Interviewer: The target is a protease from Actinomycetes, possibly a single domain of it: MTRTLVAGIGNIFLGDDGFGVETARRLAGGRLPEHVEVADIGVRGVHLAYQLLDGYDTLVLVDATARGEAPGTLYVIEYDGPGADPGAVPAIDGHRMTPDTVLALLDTLCAGTGGRPPRRTLIVGCEPASVEEGIGLSPPVSDAVPEAVRLIEELLRDGEPSTAPAGAAEAPPAR

The starting minibinder is: PSFKERRKEILRNLVDAFKYLIKQIEKNGLLSEEEIDEVRIEFEKLVLEAIKVDTDEELDKVVEKMKKIIKELKALQ

Here is the predicted structure of the unmutated complex.
Amino acid sequence: MTRTLVAGIGNIFLGDDGFGVETARRLAGGRLPEHVEVADIGVRGVHLAYQLLDGYDTLVLVDATARGEAPGTLYVIEYDGPGADPGAVPAIDGHRMTPDTVLALLDTLCAGTGGRPPRRTLIVGCEPASVEEGIGLSPPVSDAVPEAVRLIEELLRDGEPSTAPAGAAEAPPAR
Amino acid sequence: PSFKERRKEILRNLVDAFKYLIKQIEKNGLLSEEEIDEVRIEFEKLVLEAIKVDTDEELDKVVEKMKKIIKELKALQ
């Protein structure tokens, strides 16, 4: 049976940096396929890397992603594996880890323990308007959460797809 | 087998044992969520430490700490 983890990343106390956690919480509150697990990771990137040693086939990371587009723009990025950031062991100092740093740590853990990383990793991102201190999403990012949930649900239902290519500019914004 | 291969097998076994015990502890409500998070952080740091060492002596010291955690978790059962 294939296993999928959807992981919400970010600091809910820093405005739109809470996008990933809020999207994951909303997804968890709905009906999920049997093979899908949802995790509210927040800022605990080391724990996420350790959890991934349980053997998931697909990982979906949900995180605020600044790329210079309009706030609320959604992205789907396919991670290409260790070659994209062949890692030195990242320095871990208690700071919030980015998806790239979590995945680099996971590669180190897999090499050191005999674990296996997911076969497919997707990052679902949203362009933030503000990451200043405060609880709650800005209007454009808040409006994007339901769209992100639907996008993730579609990705999970489509299953073993397609040969669609990965890339930052690939997914159009959900409108 | 090489040092790296022996380390890999040892760490895999300890990680598997730890994850199993945490699942049992969660299922049975034997520790609070806070207590579980604390022990996970401690164990996870030890795994990373064990990956970075270069000698059997260094590995043994880290593994003893990991085994102590596992023994303490077993004692809660």
């Amino acid at each position: 049976m294939t296993r999928t983890l959807v992981a919400g990343i970010g600091n809910i106390f820093l405005g739109d940096d809470g996008f990933g956690v809020e999207t994951a919480r909303r997804l968890a509150g709905g009906r999920l396929p049997e093979h899908v697990e949802v995790a509210d990771i927040g800022v605990r990137g080391v724990h996420l890397a350790y959890q991934l040693l349980d053997g998931y086939d697909t990982l979906v990371l949900v995180d605020a992603t600044a790329r210079g587009e309009a706030p609320g723009t959604l992205y789907v990025i396919e991670y290409d594996g260790p070659g994209a950031d062949p890692g030195a062991v990242p320095a871990i100092d208690g700071h919030r880890m980015t998806p790239d740093t979590v995945l680099a740590l996971l590669d180190t853990l897999c090499a050191g323990t005999g674990g296996r990383p997911p076969r497919r990793t997707l990052i679902v991102g949203c362009e933030p308007a503000s990451v200043e201190e405060g609880i709650g999403l800005s209007p454009p990012v808040s409006d994007a959460v339901p769209e992100a949930v639907r996008l993730i649900e579609e990705l999970l239902r489509d299953g073993e797809p397609s040969t669609a290519p990965a890339g930052a500019a690939e997914a159009p914004p959900a409108r | 087998p090489s040092f790296k291969e022996r380390r890999k097998e040892i760490l895999r076994n300890l990680v598997d044992a730890f994850k199993y015990l945490i699942k049992q502890i969660e299922k049975n409500g034997l520790l609070s969520e806070e207590e579980i998070d604390e022990v996970r952080i401690e164990f996870e740091k030890l795994v990373l430490e064990a990956i970075k060492v270069d000698t059997d002596e260094e590995l043994d010291k880290v593994v003893e700490k990991m085994k102590k955690i596992i023994k303490e978790l077993k004692a809660l059962q």

Designer: However plausible they seem, the structures and binding effects here are all computed, not measured.

Interviewer: What does K8T, in the binder's first helix, do?

Designer: It is predicted to diminish binding. K8 lies against the target's G112, T113 and G114, whereas the threonine variant cannot be placed reliably. A short, branched side chain may lack the reach.

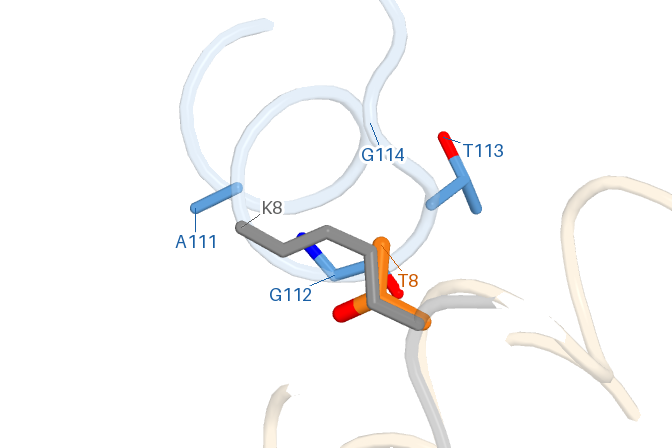
K8T overlaid on the earlier pose near target residues A111 to G114, with the old side chain gray, the new one orange and the target blue, as in all close-ups. Dashes in these pictures mark polar contacts in a single prediction; the description keeps to bonds found in a majority of the models.

Interviewer: And V15L, along the same helix?

Designer: Predicted binding is essentially unchanged. Valine grazes the target's L53 and T113, and leucine adds only a faint touch of Y50. The starting design remains the incumbent.

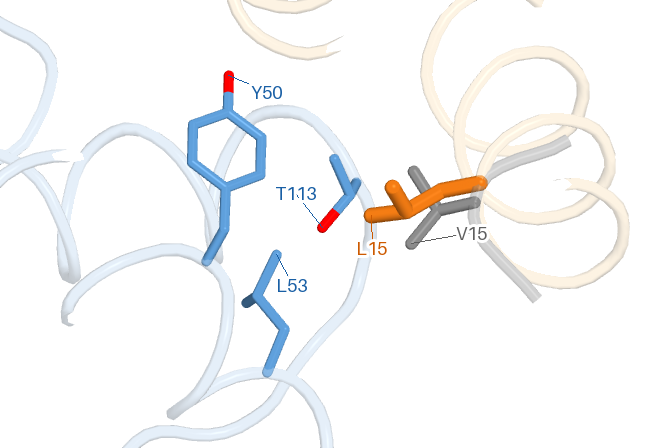
V15L beside the target's Y50, L53 and T113.

Interviewer: What about R40M, in the second helix?

Designer: This is predicted to boost binding and becomes the incumbent. Arginine rests against the target's H47; methionine contacts V46, H47 and Y50, and its backbone hydrogen-bonds to Y50. A flexible, uncharged chain plausibly suits that valine and those rings.

The pose also shifts, which may contribute. The binder's L11 meets the target's G112 and its R12 engages T113, while its E44 lets go of H47 and Y50, and its I51 leaves L109.

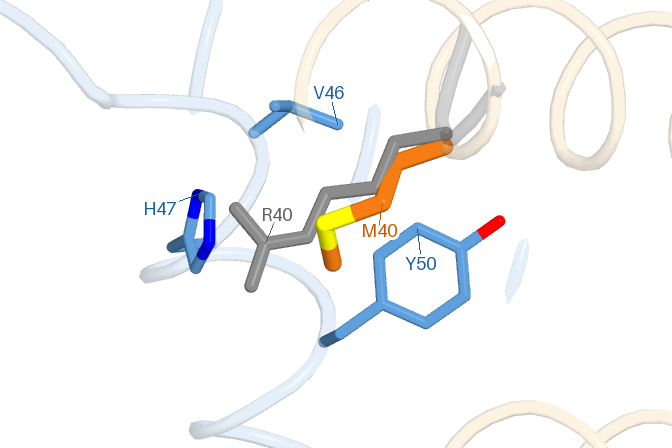
R40M near the target's V46, H47 and Y50, with the old binder overlaid on the new pose.

Interviewer: How does K19R, in the first helix, compare?

Designer: It is expected to diminish binding. Both side chains touch the target's Y50, hydrogen-bond to its backbone and form a salt bridge with D54, so local contacts don't explain it. Elsewhere, the binder's M40 loses its backbone bond to Y50, which may matter.

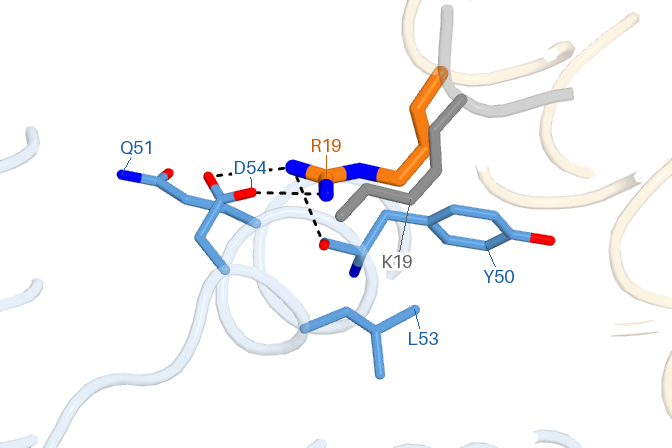
K19R among the target's Y50, Q51, L53 and D54.

Interviewer: What happens with L11H?

Designer: Predicted binding diminishes sharply, and no dependable pose emerges. The binder's leucine sits against the target's G112. Glycine has no side chain, so this close approach may suit a nonpolar residue better than a polar ring.

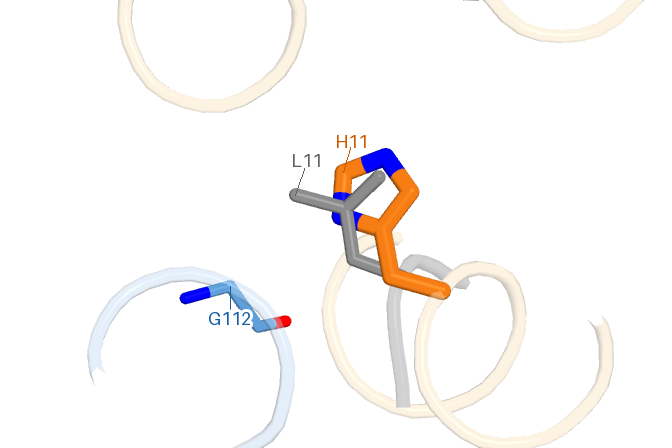
L11H next to the target's G112.

Interviewer: And M40S?

Designer: Serine is predicted to diminish binding. It only brushes the target's V46, giving up methionine's contacts with H47 and Y50, and the binder's D37 loses a hydrogen bond to H47. Removing arginine's charge is apparently not enough; the position seems to need nonpolar bulk.

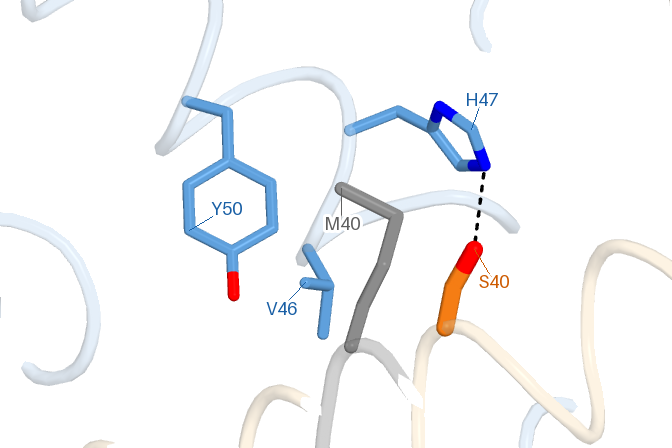
M40S facing the target's V46, H47 and Y50.

Interviewer: What does R12M do in the first helix?

Designer: It diminishes predicted binding. Methionine still touches the target's T113, but its side chain cannot donate arginine's hydrogen bond to that backbone, a likely cost.

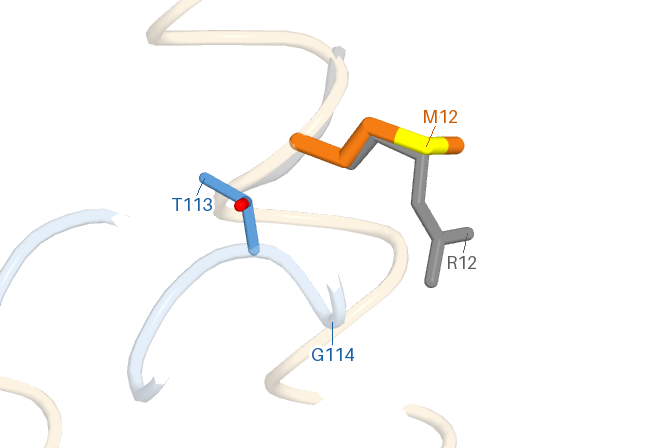
R12M beside the target's T113 and G114.

Interviewer: How does V15L fare now that M40 is present?

Designer: This time it is predicted to diminish binding. Valine now rests on the target's T113, and leucine trades that for Y50. The binder's L11 loses G112, and second-helix contacts rearrange. The shifted pose may make a previously neutral substitution costly.

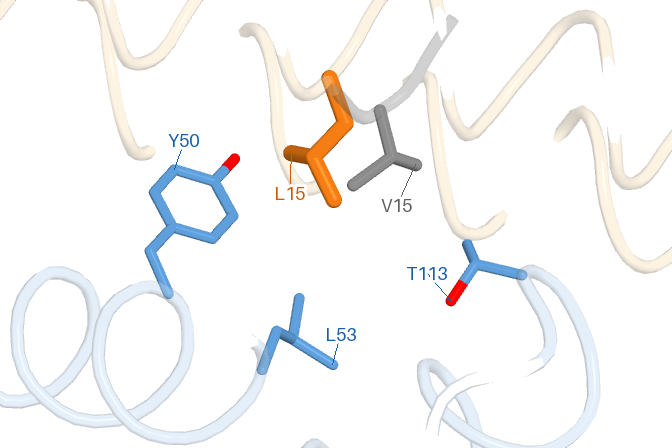
V15L with the target's Y50, L53 and T113.

Interviewer: What about R12L?

Designer: It is predicted to diminish binding greatly, leaving the binder's placement uncertain. Leucine cannot supply arginine's hydrogen bond to the target's T113 backbone, and it is shorter and less adaptable than methionine, which might account for the larger loss.

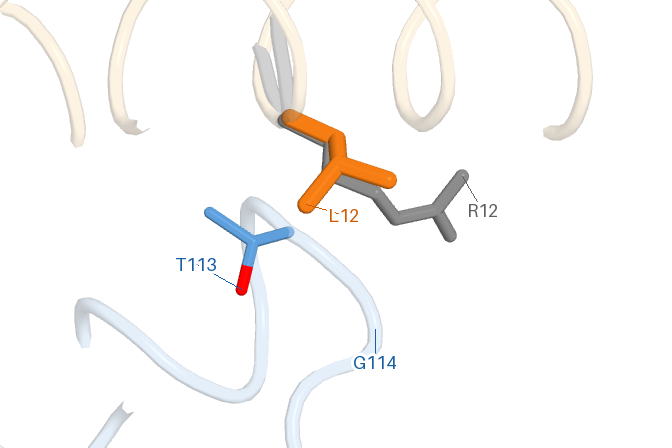
R12L overlaid on the earlier pose by the target's T113 and G114.

Interviewer: And R12P?

Designer: Again predicted binding diminishes steeply, with no trustworthy pose. Proline likewise cannot donate that bond to the target's T113, and it may also distort the binder's helix.

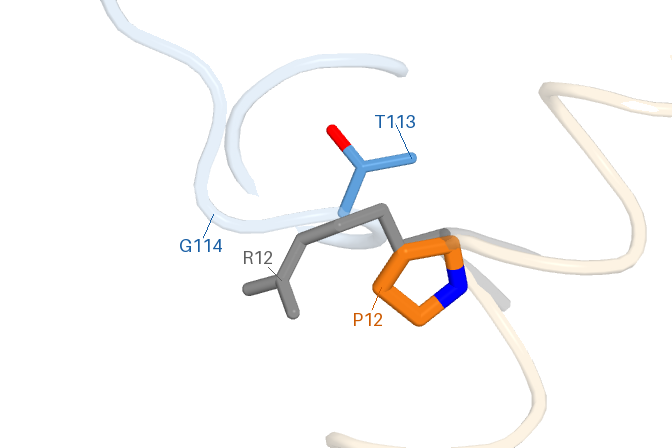
R12P overlaid on the earlier pose near the target's T113 and G114.

Interviewer: What comes of F18M, also in the first helix?

Designer: The substitution is expected to diminish binding. Phenylalanine leans on the target's Y50, while methionine finds no lasting contact, suggesting that the aromatic pairing matters. The binder's E26 also loses its salt bridge to the target's R44, and M40 its backbone bond to Y50.

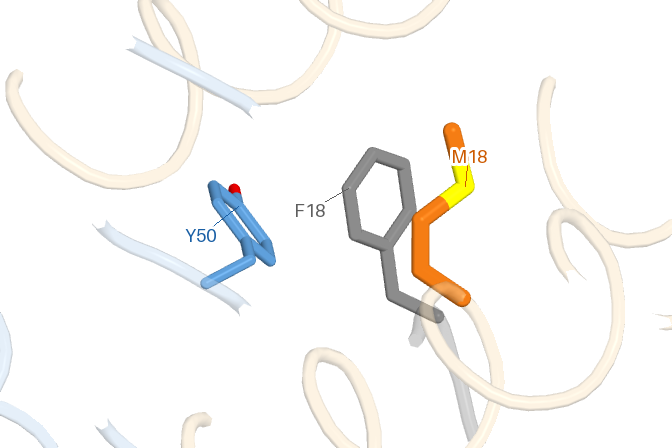
F18M beside the target's Y50.

Interviewer: How about R12N?

Designer: Asparagine is predicted to diminish binding severely. It touches the target's T113 without the backbone hydrogen bond, perhaps being too short to make it. The contacts don't explain why it fares so much worse than methionine.

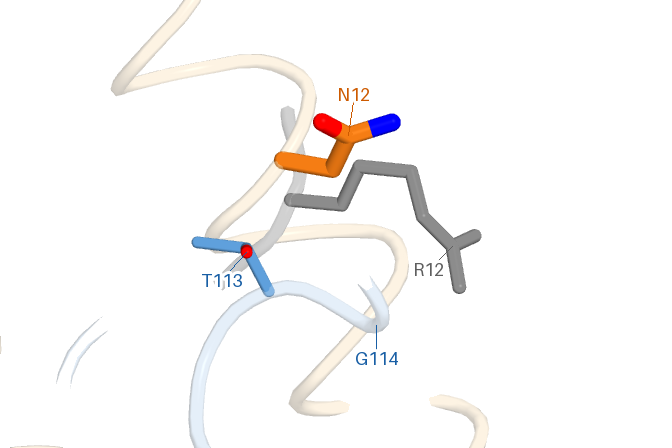
R12N near the target's T113 and G114.

Interviewer: And E26N, late in the first helix?

Designer: Predicted binding diminishes. Glutamate forms a salt bridge with the target's R44; the shorter, neutral asparagine holds no stable contact. Losing the charge pair is a plausible cause, though the binder's M40 also drops its bond to Y50. The incumbent still carries only R40M.

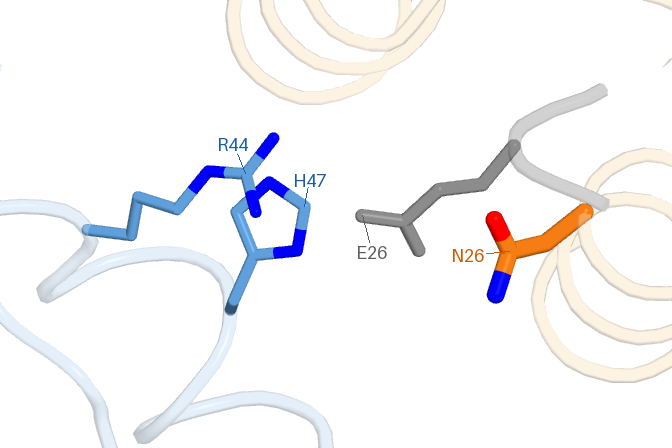
E26N with the target's R44 and H47.

Interviewer: What does L48Y do in the second helix?

Designer: It is predicted to boost binding, so it joins R40M in the incumbent. Leucine touches the target's V89 and T108, while tyrosine keeps only T108, and the binder's E44 gains a hydrogen bond to T108. The ring may settle the helix differently, but its own contacts don't explain the gain.

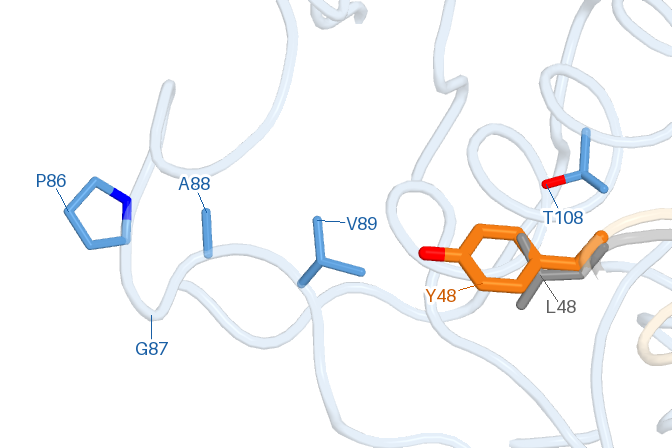
L48Y near the target's P86 to V89 and T108.

Interviewer: And E34R, earlier in that helix?

Designer: It leaves predicted binding about the same. Neither side chain keeps in contact with the target, which probably explains why reversing the charge matters so little. E34 stays.

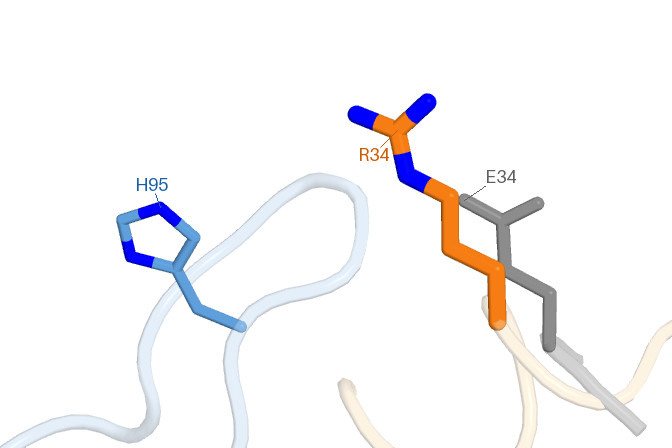
E34R with the target's H95.

Interviewer: What about E44V?

Designer: Valine is predicted to boost binding and enters the incumbent. It gives up glutamate's hydrogen bond to the target's T108, but keeps the backbone bond to Y50 and the contacts with L105, T108 and L109, and now nestles against Y50 too. This largely hydrophobic patch probably prefers a nonpolar group to a buried charge. The binder's Y48 also reaches the target's V89, and its E33 and D37 settle against the target's R44.

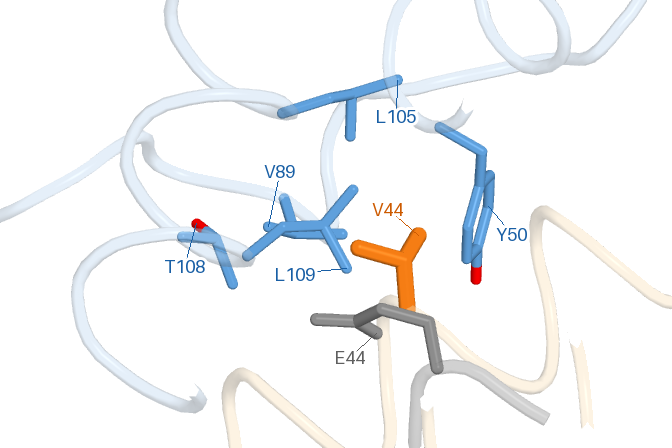
E44V among the target's Y50, V89, L105, T108 and L109.

Interviewer: What happens with I41V, a turn away?

Designer: No real change in binding is predicted. Isoleucine touches the target's V46 and M97, and valine touches V46 and I92. One hydrophobic contact seems to replace another, and I41 is retained.

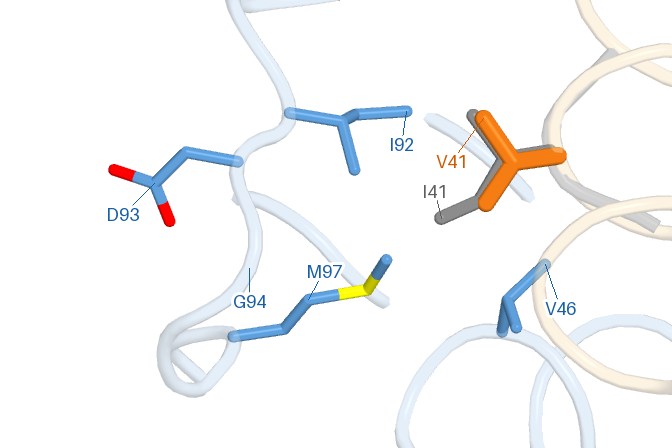
I41V near the target's V46, I92, D93, G94 and M97.

Interviewer: And Y48H?

Designer: Predicted binding holds roughly steady. In the incumbent, tyrosine now hydrogen-bonds to the target's D85; histidine bonds to the G87 backbone instead, and both touch V89 and T108. Either polar ring appears to suit this loop, and Y48 stays.

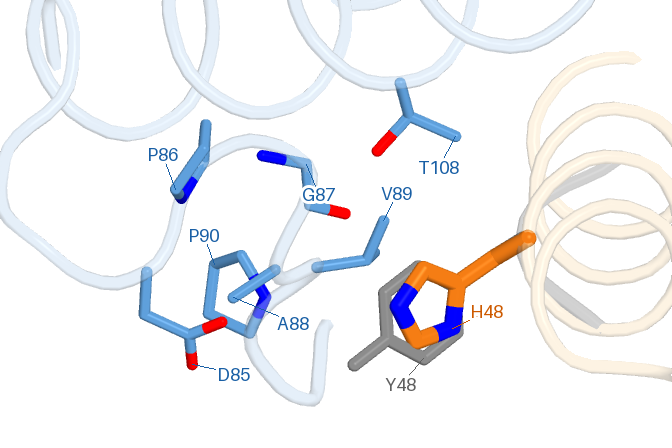
Y48H beside the target's D85 to P90 and T108.

Interviewer: Which design is best overall?

Designer: The one carrying R40M, L48Y and E44V, which is predicted to bind far better than the start, with a confidently modelled interface: PSFKERRKEILRNLVDAFKYLIKQIEKNGLLSEEEIDEVMIEFVKLVYEAIKVDTDEELDKVVEKMKKIIKELKALQ

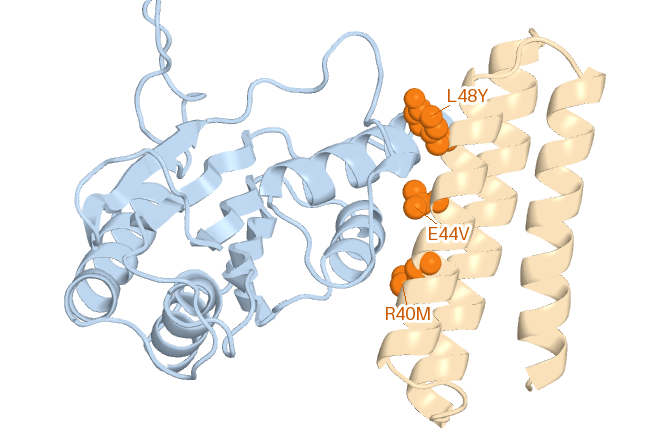
The final complex, with the target pale blue, the binder pale orange and the side chains that differ from the start as orange spheres.

Interviewer: What does this target want from a binder?

Designer: The predictions favor a nonpolar center around the target's V46, Y50, L105 and L109. On the binder, that means methionine at 40, valine at 44, phenylalanine at 18 and isoleucine or valine at 41. Position 48 suits a ring that can hydrogen-bond to the nearby target loop.

Along the target's G112 to G114, they favor the binder's K8, L11, V15 and especially R12, with its bond to the T113 backbone. Charges belong around the edges: the binder's K19 pairs with the target's D54, and its E33 and D37 with R44. The binder's E26 is worth keeping too, though it ends up hydrogen-bonded to the target's H47.

They argue against charge at binder positions 40 and 44, shrinking 8 or 40, a polar ring at 11, removing the ring at 18 and replacing R12. Even conservative substitutions such as K19R and V15L can diminish predicted binding in this pose.